Student: The target is a DUF3828 domain-containing protein from Inquilinus: MRRLLPALLLAAGIGAAAPAEAAAPACPSTDIDAFLKAFIDDVAVQRAFTAQPLHDQYVDATADPEPRPVTQMLSEPALTFPVIPTRNERATLGLEQTWLERGDQRAVLRLAKPDTDLQLTYVFRKQGCWQLVERQDDSL

The starting nanobody, numbered sequentially, is: QLQLVESGGGLVQAGGSMRLSCAASGSISKLVIGWHRQAPGKQRELVAAISGEGTDYDDSVKGRFTISRDNTKNTVYLQMNSLKVEDTAVYYCARYLVGLGSGGYWGQGTQVTVSS

This is the structural model for those sequences.
């Protein structure tokens, strides 16, 4: 009784190289001032360190009977970048920066044009690195 | 939701003038409204802004462009003088925050083409 030996075919699979997407940027700093500087200047940093969904609030100045806040939760593609005024836009609008809060775990940035109703608020929370978690436009 | 609709674009020769209009569906008297532009393959940029307190301009358009509004018509205008080929873009009006990815919407815009 002849036993047929099964031919064992060893398929050497070369695994496809993992796609090399541009690596998410490392935390620029745990110091809020250094973090903010990098965050303003680099959309890749903004994308990596903005919560999605982002808590976004603005004023509906046309609401009846009076202006009222509107809240939304934004993720890409509805969330677009830059999420914060560029250096050129800050210069064009004459925006001044003020820290309303500056703690170890939470920082609240105000960008405002003096003597006007143009006011923007950015809330950062620290979870290992700083992250933008809330944005408010208080302008009318 | 406030609606903002751009109009008044077209073809103009370099050195020419054009006026864009931004019609609002409601009161704009207290709003910060910006004109933005986007050339093909470029990011949208703020060109001019108007608030209750005054007007602001990007350096590239100072002395050539004027933003104004008529609160009785709920309309914002952009008067563009001494147009250059590099002013060629789609022009959008929006509440300022839309340019930052905030909770507004971009309209279709109005095309401005400056020929040499």
């Amino acid at each position: 009784m002849r036993r047929l030996l099964p031919a064992l075919l060893l398929a050497a699979g070369i695994g496809a190289a993992a796609p090399a997407e541009a690596a998410a940027p490392a935390c620029p700093s745990t110091d809020i001032d250094a973090f903010l500087k990098a965050f303003i200047d680099d959309v890749a940093v903004q994308r990596a360190f903005t919560a999605q969904p982002l808590h976004d609030q603005y004023v509906d100045a046309t609401a009846d009977p009076e202006p009222r806040p509107v809240t939304q939760m934004l993720s890409e593609p509805a969330l677009t970048f830059p999420v914060i005024p560029t250096r050129n836009e800050r210069a064009t609008l004459g925006l001044e920066q003020t820290w309303l809060e500056r703690g170890d775990q939470r920082a609240v940035l105000r960008l405002a044009k003096p003597d006007t109703d143009l006011q923007l608020t950015y809330v950062f929370r620290k979870q290992g690195c700083w992250q933008l978690v809330e944005r408010q436009d208080d302008s009318l | 939701q406030l609606q903002l609709v751009e109009s008044g674009g077209g073809l103009v020769q370099a050195g020419g003038s054009m006026r864009l209009s931004c019609a609002a569906s409601g009161s704009i008297s207290k709003l910060v409204i910006g004109w933005h532009r986007q050339a093909p393959g470029k990011q949208r940029e703020l060109v001019a802004a108007i608030s209750g307190e005054g007007t602001d301009y990007d350096d590239s358009v100072k002395g050539r462009f004027t933003i104004s509004r008529d609160n009785t018509k709920n309309t914002v205008y952009l008067q563009m003088n001494s147009l250059k080929v590099e002013d060629t873009a789609v022009y959008y009006c929006a509440r300022y925050l839309v340019g930052l990815g905030s909770g507004g919407y971009w309209g279709q815009g109005t095309q401005v083409t400056v020929s040499s």

Tutor: All structures and outcomes here are computed predictions, judged at the binding interface, rather than measurements.

Student: The first step changes the binder's CDR3: R to Q at position 95 and G to L at position 103. R95 hydrogen-bonds to the backbone of target V59 and S139, while G103 grazes target R135. What happens?

Tutor: The pair ranks about the same, so the starting design remains the incumbent, the best so far. Q95 has no steady contact and binder L31 leaves target L140, while L103 rests against target T80 and P82. Gains and losses may cancel.

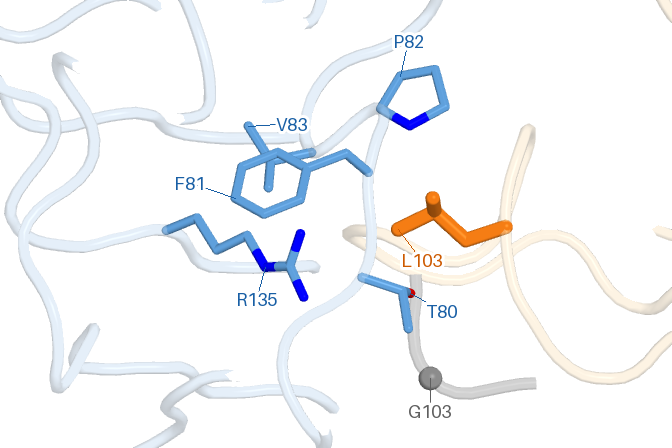
G to L at position 103 near target T80, P82 and R135, with the old residue gray, the new one orange and target residues blue. These views use one predicted model apiece and draw its polar contacts as dashes; the description keeps to bonds found in a majority of the models.

Student: What about L to F at position 97, where the CDR3 leucine lies against target L120 and D137?

Tutor: It is predicted to be harmless, but the incumbent stays. The pose shifts, and F97 keeps only target D137. Other contacts are traded, with binder V98 reaching target V83 and P85, which may compensate.

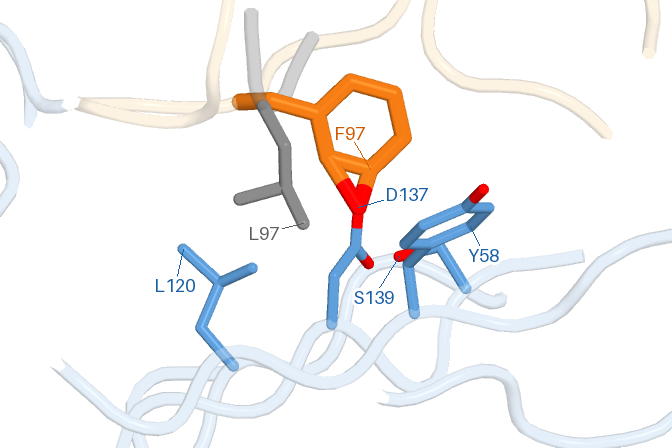
L to F at position 97, with target L120 and D137.

Student: Suppose we combine K to M at position 30, in CDR1, with G to M at position 101, in CDR3. K30 brushes target D117 and L140, and G101's backbone hydrogen-bonds to target R135.

Tutor: The ranking hardly moves, and neither is kept. Neither methionine finds a steady partner. In a shifted pose, binder V98 replaces L97 against target L120, suggesting the loop can rearrange without benefit.

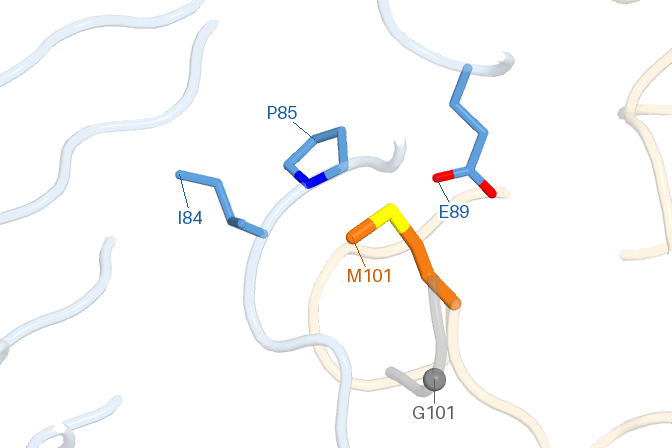
G to M at position 101, with target I84, P85 and E89.

Student: And G to Y at position 103, the glycine that grazes target R135?

Tutor: That ranks far worse and is dropped. No reliable pose emerges, so contacts cannot explain it. Since leucine is tolerated here in a paired mutation, the rigid ring may be harder to accommodate.

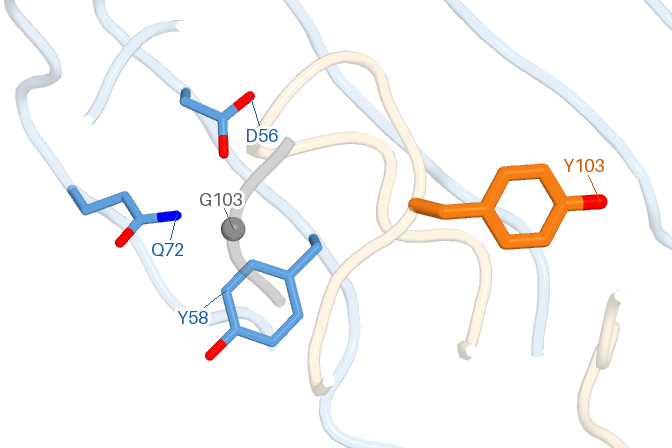
G to Y at position 103, laid onto the incumbent's pose near target D56, Y58 and Q72.

Student: This step pairs V to I at position 32 with S to P at position 102. In CDR1, V32 sits against target L118; in CDR3, S102 hydrogen-bonds to target R135.

Tutor: This is expected to be a stronger binder and becomes the incumbent. I32 keeps target L118, and P102 meets target Y58. As the pose shifts, binder L46 gains a backbone hydrogen bond to target N88, while binder L100 releases target P85 and R135. Proline may stiffen the loop and suit the aromatic ring, but neither mutation can be credited alone.

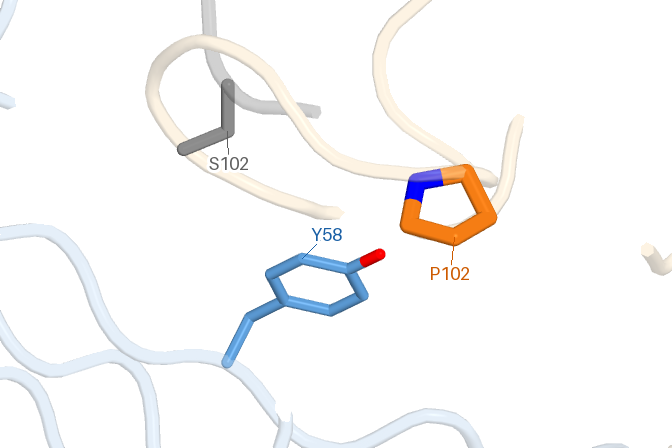
S to P at position 102, with target Y58.

Student: How does G to S at position 99 fare? That CDR3 glycine only skims target T80 and R135.

Tutor: It ranks better and is carried forward. S99 makes just light contacts, with target D56, Y58, Q72, R135 and D137. These explain little, though serine may restrain a flexible loop.

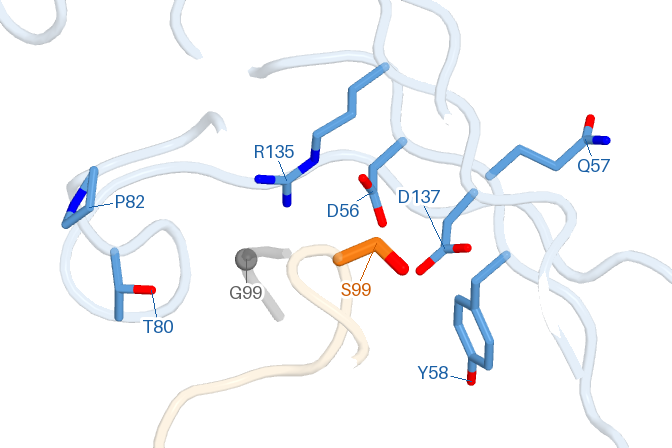
G to S at position 99, with target D56, Y58, R135 and D137.

Student: In CDR2, what about G to D at position 54, which has no steady target contact?

Tutor: The prediction is neutral, so glycine stays. D54 lies against target K113, and binder R95 gains a hydrogen bond to target L140's backbone. The opposite charges suit each other, but binder E53 loses target T116, perhaps offsetting that.

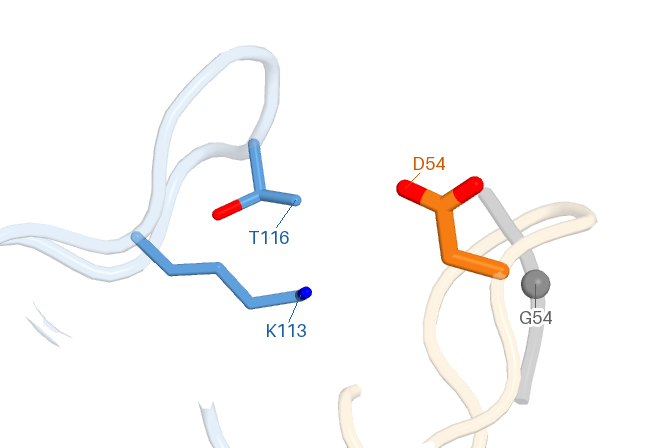
G to D at position 54, with target K113 and T116.

Student: Binder S51, also in CDR2, has no steady partner either. What does S to I at position 51 do?

Tutor: It is predicted to be helpful and joins the incumbent. I51 nestles against target K113 and T116, although binder E53 again loses that threonine. Isoleucine probably covers the lysine's hydrocarbon stem and the threonine's methyl group.

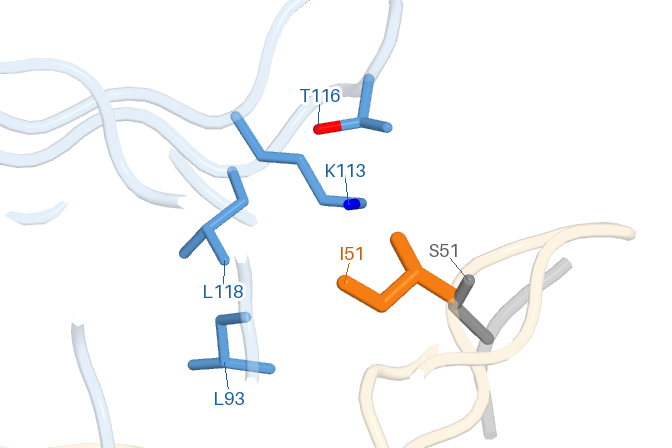
S to I at position 51, with target L93, K113, T116 and L118.

Student: Consider Y to M at position 96. This CDR3 tyrosine hydrogen-bonds to target E89 and leans on both E89 and L93.

Tutor: It ranks level with the incumbent and is not adopted. M96 only brushes target L93 and S139, and binder P102 loses a contact with target A78. The contacts don't explain why these losses are tolerated.

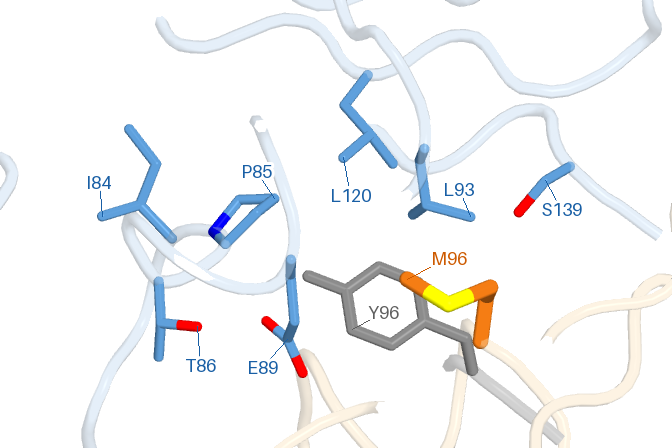
Y to M at position 96, with target E89, L93 and S139.

Student: And S to T at position 99? The serine lightly touches target D56, Q57, Y58, Q72, R135 and D137.

Tutor: No real change is predicted, and serine stays. T99 keeps most of those light contacts; binder V98 gains packing against target R135, while binder P102 loses target A78. Either small hydroxyl side chain seems to serve.

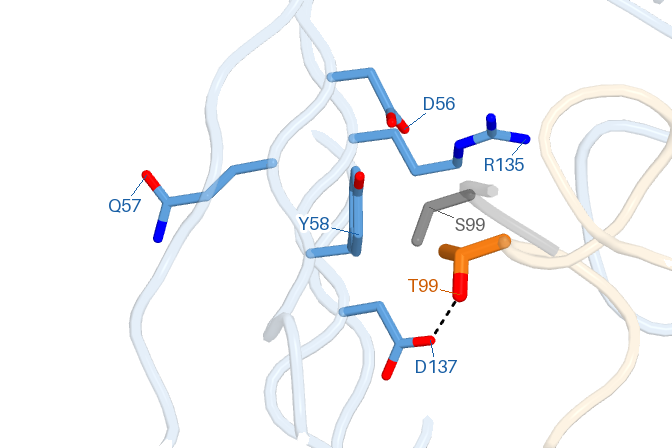
S to T at position 99, with target D56, Y58, R135 and D137.

Student: What about L to K at position 100? That CDR3 leucine now has no lasting contact.

Tutor: A stronger binder is expected, and it becomes the incumbent. K100 lies against target Y58, though binder P102 loses target A78. Lysine's long chain and positive charge can both favor an aromatic ring, which may account for the gain.

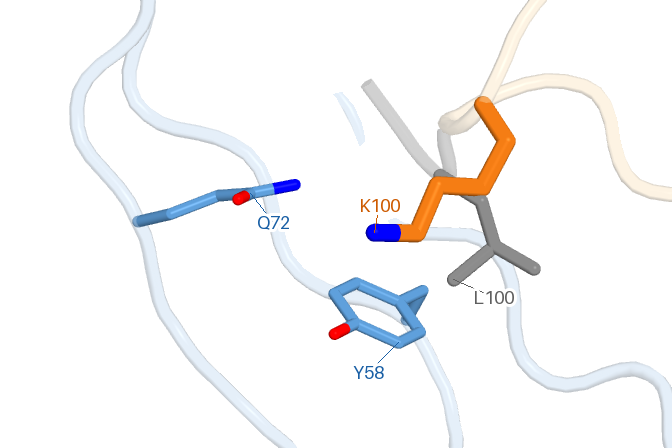
L to K at position 100, with target Y58 and Q72.

Student: Then comes S to G at position 99. By now the serine rests on target Y58, and its backbone hydrogen-bonds to target R135.

Tutor: This is expected to be a much weaker binder, so serine remains. G99 merely skims target P82 through P85, E89 and R135. Binder Y96 and V98 lose hydrogen bonds to target E89 and D137 respectively, and binder K100 leaves target Y58. That supports the idea that glycine here loosens the whole loop.

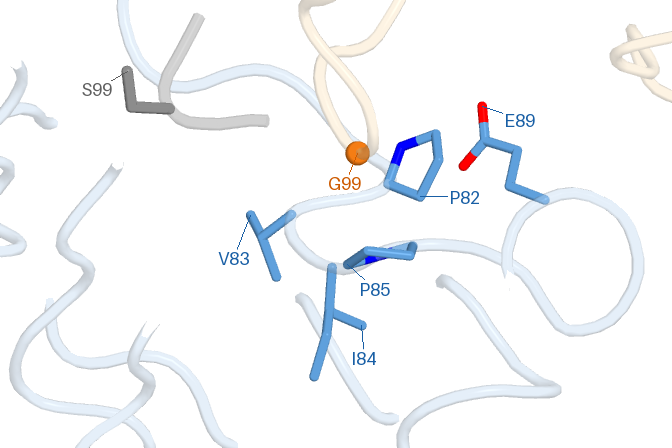
S to G at position 99, with target P82, V83, I84, P85 and E89.

Student: How about Y to N at position 96? The tyrosine now contacts target E89, L93 and L118, still hydrogen-bonding to the glutamate.

Tutor: It ranks worse and is set aside. N96 just grazes target S139. Binder L97 gains target L93, but binder R95, V98 and K100 lose their links to target V59, D137 and Y58 respectively. Since methionine is tolerated, nonpolar bulk probably matters more than the hydrogen bond.

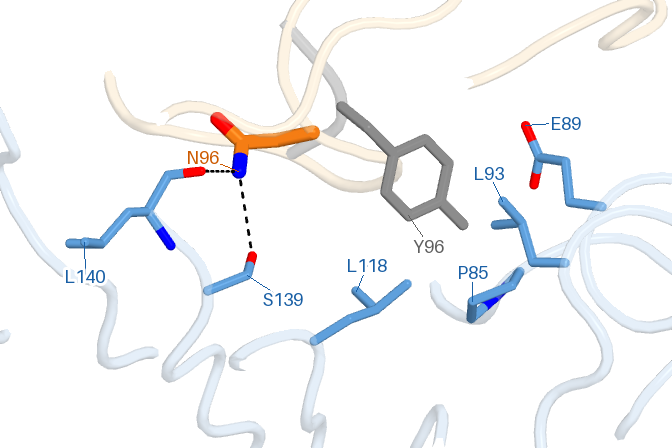
Y to N at position 96, with target E89, L93, L118 and S139.

Student: What of Y to N at position 57, a CDR2 residue that brushes target T92?

Tutor: The mutation is predicted to be harmful, and tyrosine stays. N57 still brushes target T92, and binder V98 gains packing against target R135, so the contacts offer no explanation. The ring might support the nanobody's own structure.

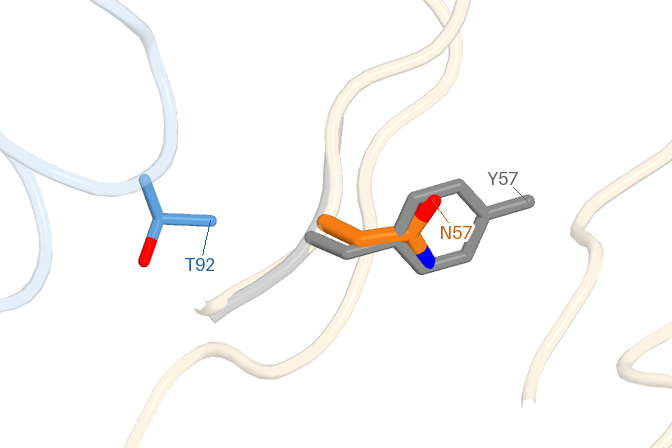
Y to N at position 57, with target T92.

Student: In CDR1, binder L31 sits against target L140. What follows from L to A at position 31?

Tutor: A weaker binder is predicted, leaving the incumbent in place. A31 hardly reaches target L140, and binder Y96 loses its hydrogen bond to target E89, though binder L2 gains target T62. Alanine is probably too short.

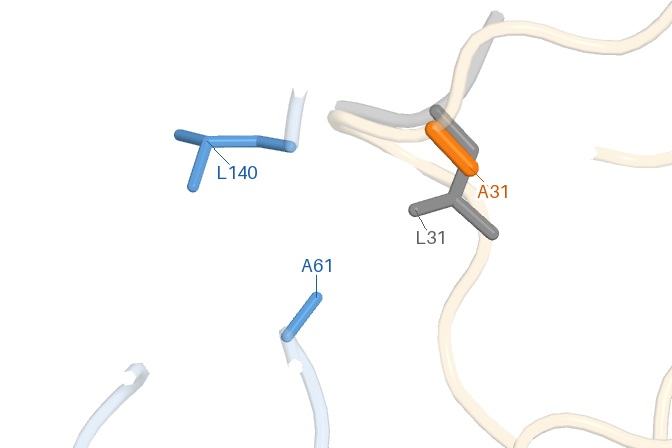
L to A at position 31, with target A61 and L140.

Student: And L to V at position 31, replacing that same partner of target L140?

Tutor: It also ranks worse and is dropped. V31 only skims target A61 and L140. Leucine's reach seems useful in this pose, although early variants lose that contact without ranking worse.

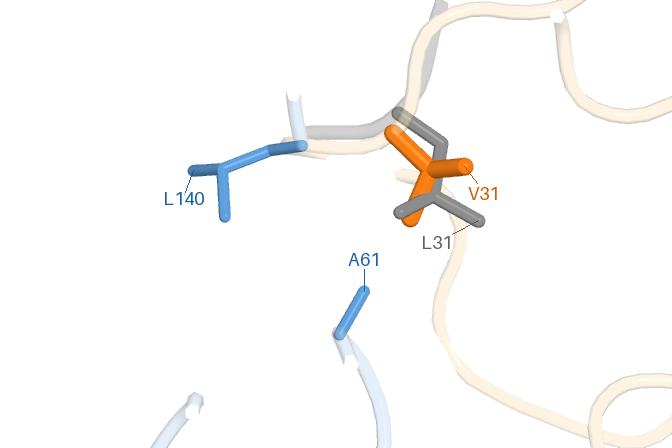
L to V at position 31, with target A61 and L140.

Student: This step combines I to V at position 32 with V to Q at position 98. I32 contacts target L118 and shares a backbone-to-backbone hydrogen bond with target L140. In CDR3, V98 touches target P85 and L120, and its backbone hydrogen-bonds to target R135 and D137.

Tutor: Together they are predicted to be harmful, and neither is kept. V32 retains the backbone bond but loses target L118, while Q98 has no steady contact. Polar glutamine may suit that nonpolar patch poorly, but the two effects cannot be separated.

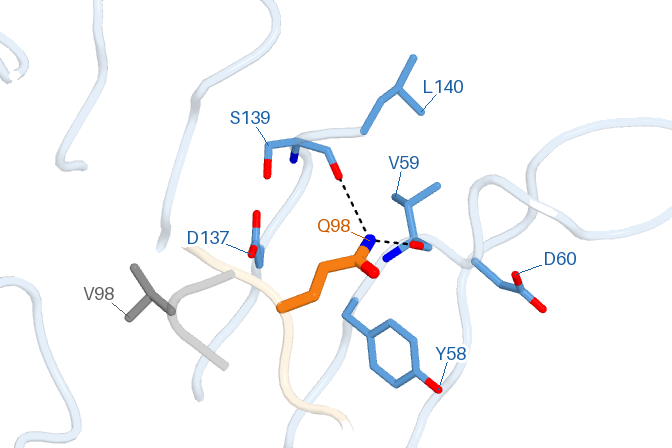
V to Q at position 98, with target Y58, D137, S139 and L140.

Student: Which design is best overall?

Tutor: The incumbent, with V to I at position 32, S to I at position 51, G to S at position 99, L to K at position 100 and S to P at position 102. It ranks far better than the start, with a confidently predicted interface: QLQLVESGGGLVQAGGSMRLSCAASGSISKLIIGWHRQAPGKQRELVAAIIGEGTDYDDSVKGRFTISRDNTKNTVYLQMNSLKVEDTAVYYCARYLVSKGPGGYWGQGTQVTVSS

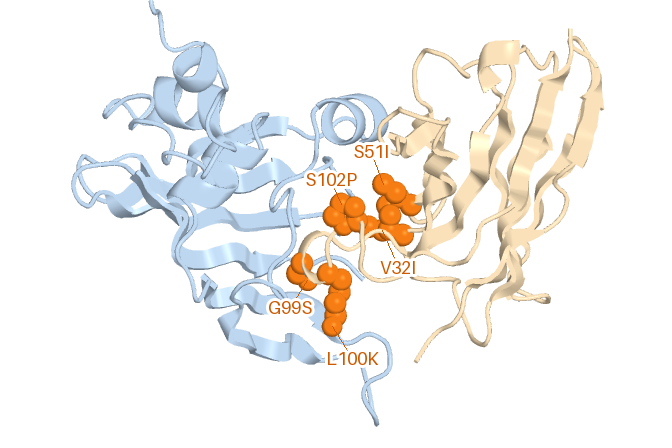
The final complex, with the target pale blue, the binder pale orange and side chains that differ from the start as orange spheres.

Student: So what does this target want from a binder?

Tutor: The predictions favor nonpolar side chains with enough reach: binder L31 on target L140, I32 on target L118, I51 on target K113 and T116, and V98 on target P85 and L120. In CDR3, they favor a bulky, largely nonpolar residue at 96, serine or threonine at 99, and lysine at 100 against target Y58. Proline at 102 is supported only together with I32.

Backbone hydrogen bonds from binder V98 and S99 to target R135 also carry the modelled interface, as does R95's bond to target V59. Binder L46 lies along the target's helix, binder D56 forms a salt bridge with target K113, and binder D58 hydrogen-bonds to target N88, though no mutation tests those three.

The predictions argue against glycine at binder position 99 and tyrosine at 103 above all, and also against shorter side chains at 31, asparagine at 57 or 96, and glutamine at 98 paired with valine at 32.